Side-chain swaps in an antibody against an Imm33 domain protein

The target, an Imm33 domain-containing immunity protein from Actinomycetes: MTQRPEYLEGAGGVIASRRILDGTARLAWAVRERSVNPQDNGWRFFSDADDDEYLNDASNLAVADFNTVARIEPAVIGIYSLPVGADLQLVRDGDRRRWVDNHTGAEVAL

The starting binder, an antibody Fv with heavy and light variable domains: VH: QVQLVQSGAEVKKPGASVKVSCKASGYTFTYQAINWMRQAPGQGLEWMGWIKLNNGKTTYADKFQGRVTFTLDTSISTAYMELSRLRSDDTAVYYCARNLSFVIKMLYYWGQGTLVTVSS VL: DVVMTQSPLSLPVTLGQPASISCRSSQSHVSSDGLTFLHWYLQKPGQSPQLLIYLVSLRASGVPDRFSGSGSGTDFTLKISRVEAEDVGVYYCMQVLKGLYTFGQGTKLEIK

This is the structural model for those sequences.
Amino acid sequence: MTQRPEYLEGAGGVIASRRILDGTARLAWAVRERSVNPQDNGWRFFSDADDDEYLNDASNLAVADFNTVARIEPAVIGIYSLPVGADLQLVRDGDRRRWVDNHTGAEVAL
Amino acid sequence: QVQLVQSGAEVKKPGASVKVSCKASGYTFTYQAINWMRQAPGQGLEWMGWIKLNNGKTTYADKFQGRVTFTLDTSISTAYMELSRLRSDDTAVYYCARNLSFVIKMLYYWGQGTLVTVSS
Amino acid sequence: DVVMTQSPLSLPVTLGQPASISCRSSQSHVSSDGLTFLHWYLQKPGQSPQLLIYLVSLRASGVPDRFSGSGSGTDFTLKISRVEAEDVGVYYCMQVLKGLYTFGQGTKLEIK
């Protein structure tokens, strides 16, 4: 049995849908916006079940370590360094995951 | 960076309507909402509702439901607030404001305010 | 229907002395590990409101560290450790719950 690192040292904090953190829905959407404090890396992660009403309720959102989300969905590791303004959909095709840029509709090259 | 510039002061008679504009510049996200507030002379801030910039969906505070309409003209990056059937107690400074984060609801960017005076 | 109640509504303070403003919500925001959309604004005379404290306790950019926020559940407090002349204005707490924004009545801080 081999252990592999699945996270980034000092990656910082994010805001995530509780459905992702609780495992009741899957991460489907990632946005990077301006940080609101020094510990916040600007990433926001939303599930495939989250609508506007859900996201307007603070109780449905939580601060999490980026690496906590990366353990749940390792695909976020590959997008970590993308700049503020990133707006991405996570598309699953079996075991394959790819990110689609919502601005262009194109798959993001990693 | 982000700047919200509102239309100039208005004087209206009771029963008329007023339309206040809020032009946004320097912003990078359309998932945000423009919020509208008012402040009667010597009184506190009162939230009127919001409109989302990306899809035009609105929420109105109950007090204003049926009298206020928010609209967008995305071609000129401008939000509008129209208040109908004006009364003297609608005299106030009207503000638009935008959140810093579309997730964290905190009004960070404020317009300069528009005085609307309703008098006979 | 959320009601935000501020106390006091008028706050005369001697320069250099502390000030404290209370804000109480009629409904609790979050239970344990969620975000709390409770913010404080200052409106200086003749100006638009400006963000002072966000998420209960975090200072907005450029806000001096003599300002602090605290609280949980339904009860929140803004403190100024040493009031300065530039602190004059009206202070508002504001809560966002399920996309609905509610301001407190405002607290007018004056130098006596």

Binder residues carry H: or L: for their chain and are numbered sequentially along it, not by an antibody scheme. Target residues have no prefix. All structures and changes in binding here are computed, and none has been checked by measurement.

The site mixes nonpolar side chains (Ile15, Trp29, Val36, Phe46, Leu61) with charged ones (Arg18, Glu33, Arg34, Asp52, Asp57, Asp87). The heavy chain's third loop, CDR-H3, lies along the target loop from Glu33 to Val36 and reaches the strand residues Trp29 and Phe46. The light chain's first loop, CDR-L1, meets Ile15, Arg18, Ala58 and Leu61. Each round makes its swaps in the best design so far.

Round 1. With methionine in place of H:Tyr31 and leucine in place of L:Tyr54, one would expect binding about as tight as at the start. In CDR-H1, methionine still touches Trp29 but gives up the hydrogen bond to Asp87. The framework leucine likewise stays against Val36 without bonding to its backbone. A new hydrogen bond from H:Tyr108 to Arg34 may offset these losses. The starting design stays.

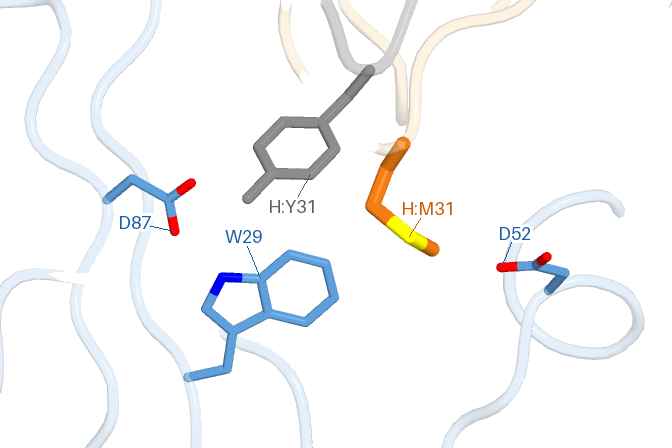
Methionine in place of H:Tyr31, with the old side chain gray, the new one orange, and target residues Trp29, Asp52 and Asp87 blue. In every panel, a dashed line is a polar contact in that particular model; the discussion ignores those that don't recur across predictions.

Round 2. Aspartate in place of H:Phe29 and lysine in place of H:Phe102 are predicted to disfavor complex formation. The H:Phe102 ring in CDR-H3 rests against Trp29, Val31, Glu33 and Phe46, a largely nonpolar patch that probably suits a charge poorly. H:Phe29 has no steady target contact but may support CDR-H1. The variant cannot be placed reliably on the target, and neither swap is kept.

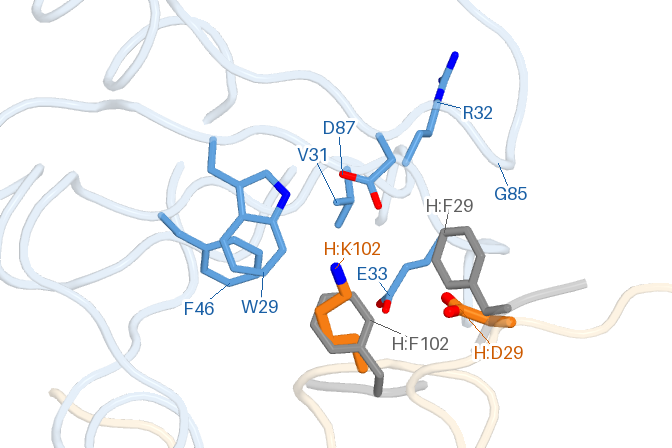
Lysine in place of H:Phe102 and aspartate in place of H:Phe29, with Trp29, Glu33 and Phe46.

Round 3. Tyrosine in place of H:Lys52 and histidine in place of L:Gly99 are expected to leave the binder far less able to bind. Tyrosine cannot reproduce the CDR-H2 lysine's salt bridge to Asp52. In CDR-L3, glycine makes a backbone hydrogen bond with Asn56, which an added side chain might distort. Without a dependable model of this complex, both explanations are inferences. The swaps are dropped.

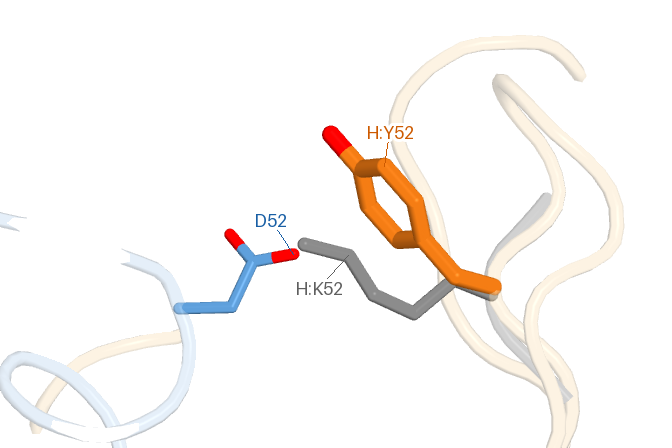
Tyrosine in place of H:Lys52 beside Asp52, with the variant overlaid on the earlier pose.

Round 4. Lysine in place of H:Tyr31 and phenylalanine in place of L:Leu35 yield a much looser predicted binder. Tyrosine meets Trp29 and Asp87, while the CDR-L1 leucine fits against Ile15 and Leu61, where a rigid ring may be too bulky. The new contacts are uncertain and the two effects cannot be separated. The starting design remains.

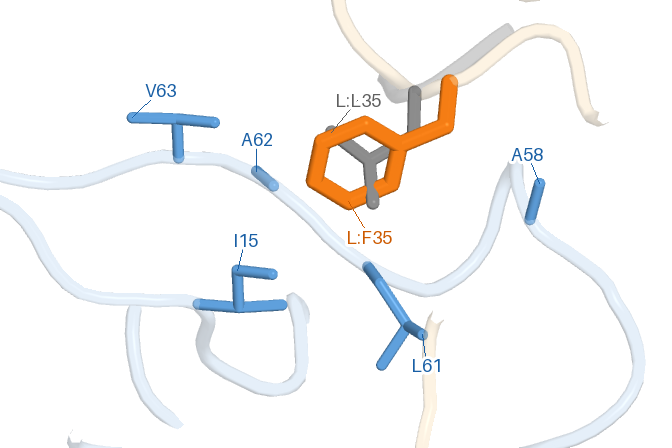
Phenylalanine in place of L:Leu35, with Ile15, Leu61 and Val63.

Round 5. The variant with isoleucine in place of L:Leu35 and histidine in place of L:Lys98 loses on predicted affinity. Mostly neutral histidine is unlikely to preserve the CDR-L3 salt bridge to Asp57, and isoleucine presents a different shape to Ile15 and Leu61. No trustworthy pose emerges to show which matters, and both are discarded.

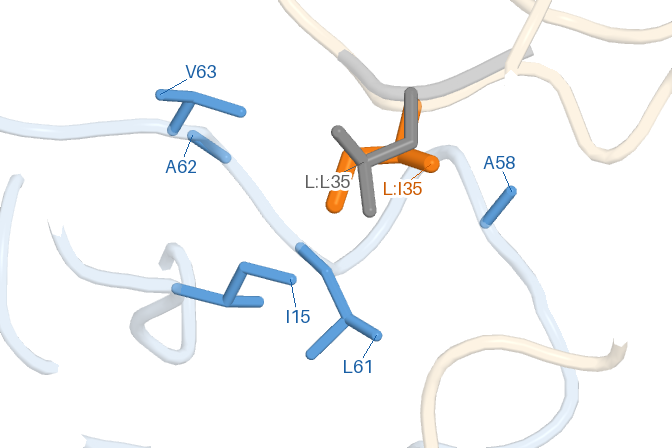
Isoleucine in place of L:Leu35, with Ile15, Ala58 and Leu61.

Round 6. With aspartate in place of H:Asn99 and phenylalanine in place of H:Leu100, the modelled complex seems more tightly bound. Leucine touches only Arg34, whereas the broader ring also reaches Val36. Elsewhere in CDR-H3, H:Val103 picks up Ile15 and H:Lys105 stops packing against Asn56. The ring's extra coverage is a plausible cause, although H:99, without steady target contact in either form, could influence loop shape. Both swaps carry forward.

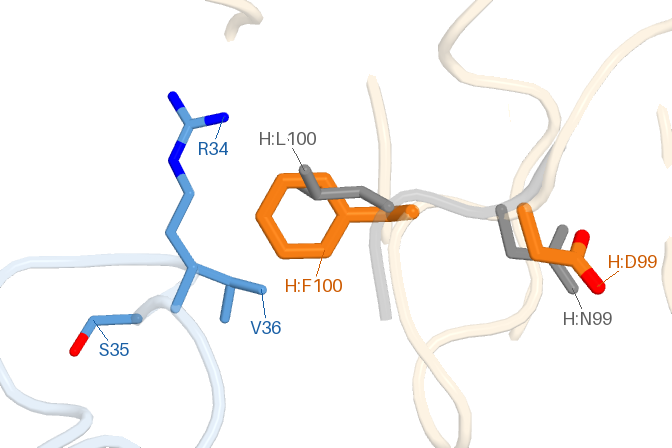
Phenylalanine in place of H:Leu100 and aspartate in place of H:Asn99, with Arg34, Ser35 and Val36.

Round 7. With phenylalanine in place of H:Ile104 and methionine in place of L:Phe37, one would expect weaker binding than for the best design so far. Each position keeps its partners: Ile15 and Val36 for H:104, Ala58 for L:37. However, H:Tyr31 loses its hydrogen bond to Asp87, H:Phe100 leaves Val36, and L:Leu35 leaves Ile15. The new shapes may unsettle the wider fit, despite an added hydrogen bond from H:Asn55 to Asp52. Neither is kept.

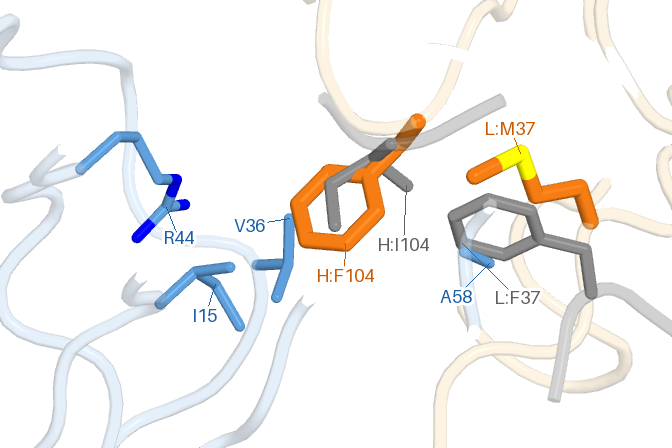
Phenylalanine in place of H:Ile104 and methionine in place of L:Phe37, with Ile15, Val36 and Ala58.

Round 8. Lysine in place of H:Tyr109 and aspartate in place of L:Leu35 are predicted to strongly disfavor complex formation. The CDR-H3 tyrosine hydrogen-bonds to Arg34, which lysine could repel. Leucine here touches Ile15 and Val63, which offer aspartate little in return for shedding its water. This reasoning rests on the old contacts, since the variant's placement is unresolved. Both swaps are dropped.

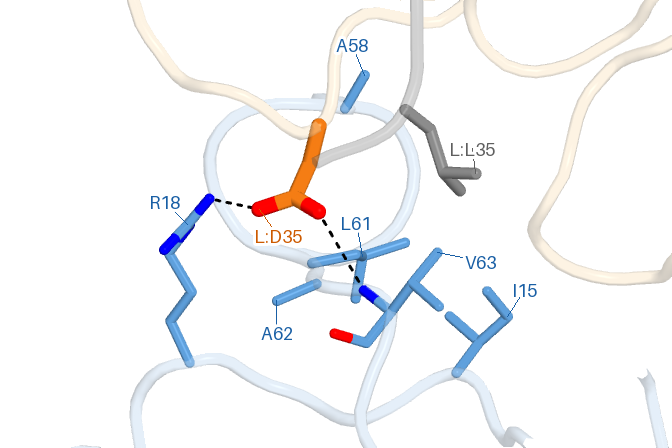
Aspartate in place of L:Leu35, with Ile15, Arg18, Leu61 and Val63.

Round 9. Aspartate in place of H:Asn54 and tryptophan in place of L:Val30 are expected to leave the binder better able to bind. Neither position, in CDR-H2 and CDR-L1 respectively, holds a steady target contact before or after. Neighboring H:Asn55 gains a hydrogen bond to Asp52, but that also appears in round 7, so the contacts do not really explain the gain. Both swaps join the best design so far.

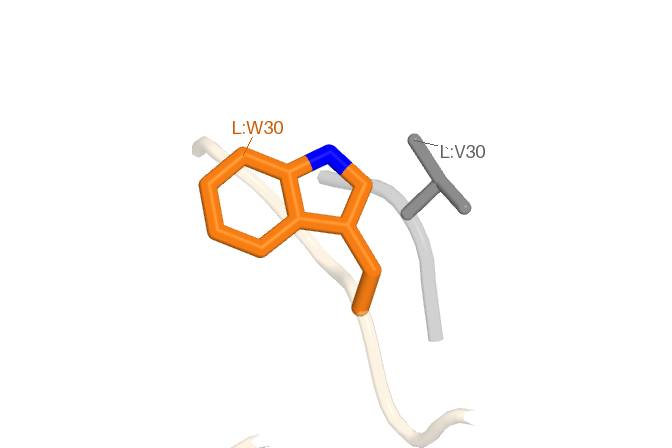
Tryptophan in place of L:Val30, with no target residue near enough to draw.

Round 10. Leucine in place of H:Phe100 and isoleucine in place of L:Leu35 yield a looser binder in the calculation. Isoleucine preserves the contacts with Ile15 and Leu61, while the restored leucine only grazes Arg34 and Val36. This suggests that the ring matters, though isoleucine also features in the round 5 loss and may share the cost. The round 9 design stays.

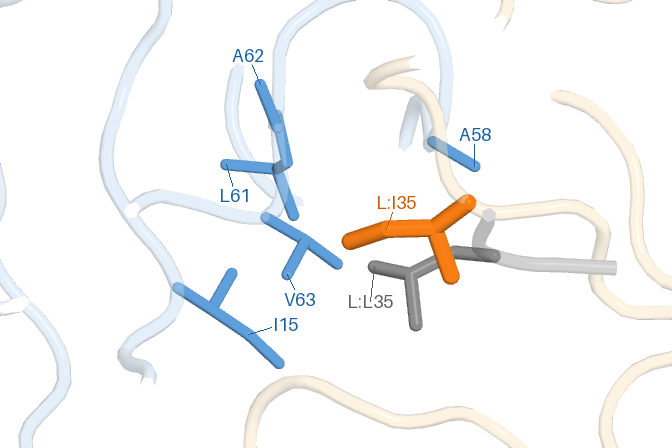
Isoleucine in place of L:Leu35, with Ile15, Leu61 and Val63.

Round 11. The variant with histidine in place of H:Ser101 and methionine in place of H:Phe102 loses on computed affinity. Histidine reaches Val36 and trades serine's hydrogen bond to Glu33 for one to the Arg34 backbone. Methionine retains Trp29, Phe46 and the backbone bond to Glu33, but misses Leu55, which the ring now touches. H:Tyr109 also releases Arg34, and H:Val103 exchanges Arg44 for Leu61. The new contacts apparently fail to repay the old, and the swaps are discarded.

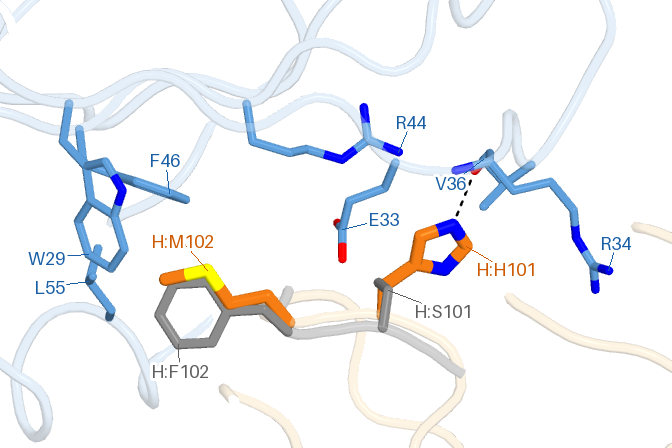
Methionine in place of H:Phe102 and histidine in place of H:Ser101, with Trp29, Glu33, Arg34, Phe46 and Leu55.

Round 12. With arginine in place of H:Tyr31 and glycine in place of H:Ala33, the modelled complex seems far more tightly bound. Arginine still lies against Trp29 and turns the hydrogen bond with Asp87 into a salt bridge. H:Val103 gains packing and a backbone hydrogen bond with Glu33, and H:Tyr108 bonds to Arg34. The charge pair is an attractive explanation, but glycine, despite having no steady target contact, may help the loops settle. Lysine at H:31 comes with a different second swap in round 4, so whether any positive charge would serve remains open. Both swaps carry forward.

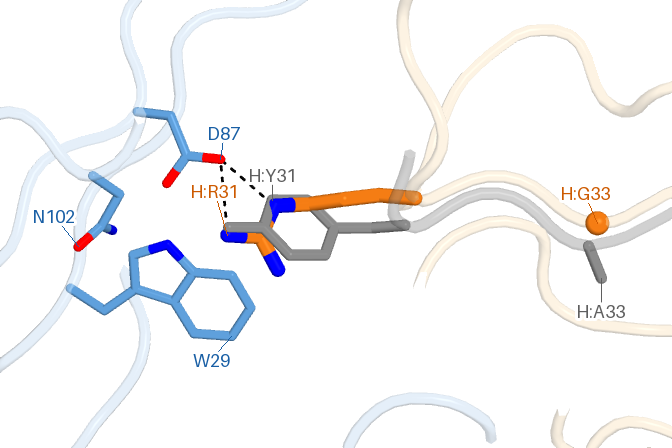
Arginine in place of H:Tyr31 and glycine in place of H:Ala33, with Trp29, Asp87 and Asn102.

Round 13. With leucine in place of both H:Ile104 and L:Asp33, one would expect much weaker binding. L:33 gives up a salt bridge to Arg18 and a backbone hydrogen bond with Val63 for packing against Ile15, Leu61 and Ala62. The binder shifts, H:Leu104 scarcely reaches Val36, and H:Val103 loses Glu33, although H:Lys105 gains Asn56. The aspartate may therefore help fix the binder's orientation. Neither swap is kept.

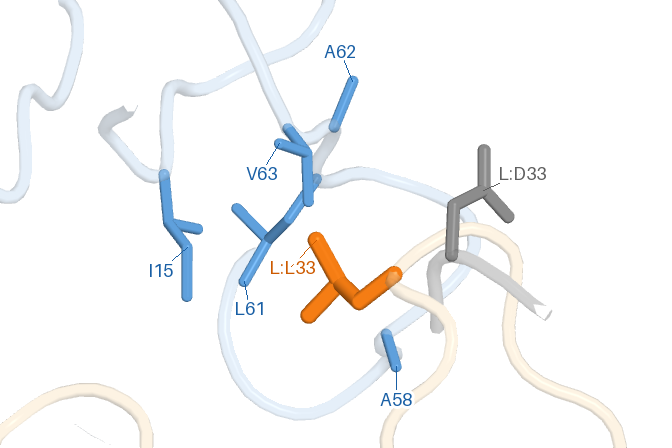
Leucine in place of L:Asp33, with Ile15, Leu61, Ala62 and Val63, and the earlier binder overlaid on the new pose.

Round 14. Leucine in place of H:Phe102 and arginine in place of H:Tyr108 are predicted to strongly disfavor complex formation. Leucine keeps Phe46 and the backbone bond to Glu33 but loses Trp29 and Leu55, suggesting that being nonpolar is not enough here. Arginine loses tyrosine's packing and hydrogen bond with Arg34, perhaps through charge repulsion. Both are dropped.

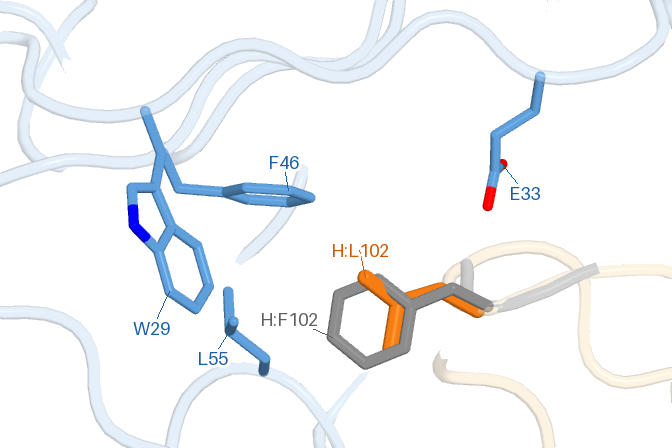
Leucine in place of H:Phe102, with Trp29, Glu33, Phe46 and Leu55.

Round 15. Leucine in place of H:Phe100 and lysine in place of H:Phe102 are expected to leave the binder far less able to bind. CDR-H3 surrenders the ring covering Arg34 and Val36 along with the one spanning Trp29, Phe46 and Leu55. Lost packing is a likely cause, though the variant's binding geometry is uncertain. Neither swap is kept.

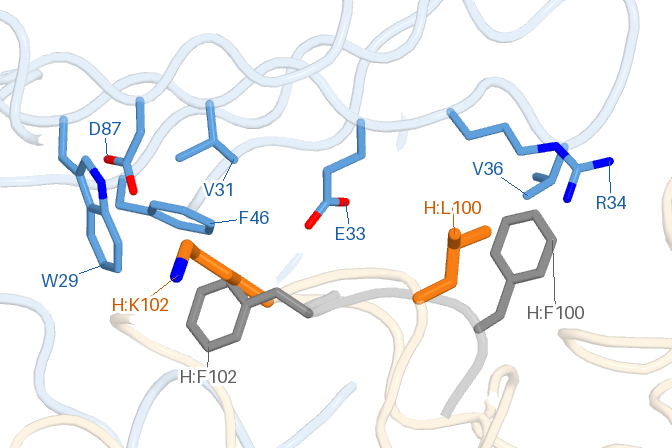
Lysine in place of H:Phe102 and leucine in place of H:Phe100, with Trp29, Arg34, Val36 and Phe46.

The best design overall comes from round 12 and is predicted to bind far better than the start. Its new residues are H:Arg31, H:Gly33, H:Asp54, H:Asp99, H:Phe100 and L:Trp30.

Its sequence: VH: QVQLVQSGAEVKKPGASVKVSCKASGYTFTRQGINWMRQAPGQGLEWMGWIKLDNGKTTYADKFQGRVTFTLDTSISTAYMELSRLRSDDTAVYYCARDFSFVIKMLYYWGQGTLVTVSS VL: DVVMTQSPLSLPVTLGQPASISCRSSQSHWSSDGLTFLHWYLQKPGQSPQLLIYLVSLRASGVPDRFSGSGSGTDFTLKISRVEAEDVGVYYCMQVLKGLYTFGQGTKLEIK

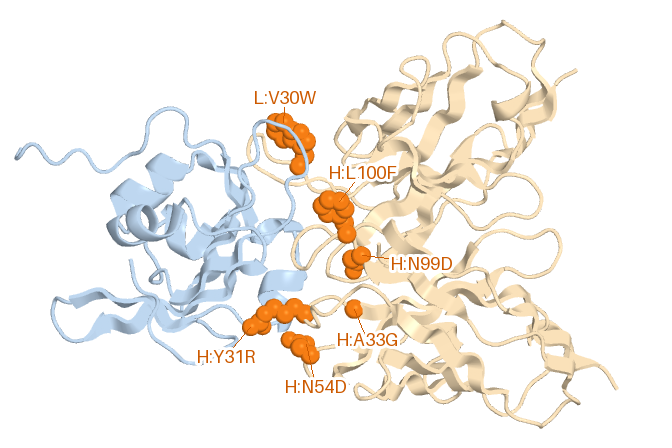
The whole final complex, with the target pale blue, the binder pale orange, and side chains that differ from the start as orange spheres.

What does this target want? Because the swaps come in pairs, each preference is an inference. The predictions favor an aromatic CDR-H3: phenylalanine at H:102 against Trp29, Phe46 and Leu55, phenylalanine at H:100 over Arg34 and Val36, and tyrosines at H:108 and H:109 bonding to Arg34, with small H:Ser101 bonding to Glu33. Around this core they favor complementary charges: H:Arg31 for Asp87, L:Asp33 for Arg18, L:Lys98 for Asp57, and CDR-H2 lysines near Asp52, where H:Lys57 makes the final salt bridge. They also favor retaining the nonpolar shapes of H:Ile104 and L:Leu35. They weigh against charged or smaller side chains at H:102, positive charges facing Arg34, a ring or an acid at L:35, and trading a salt bridge for nonpolar contact.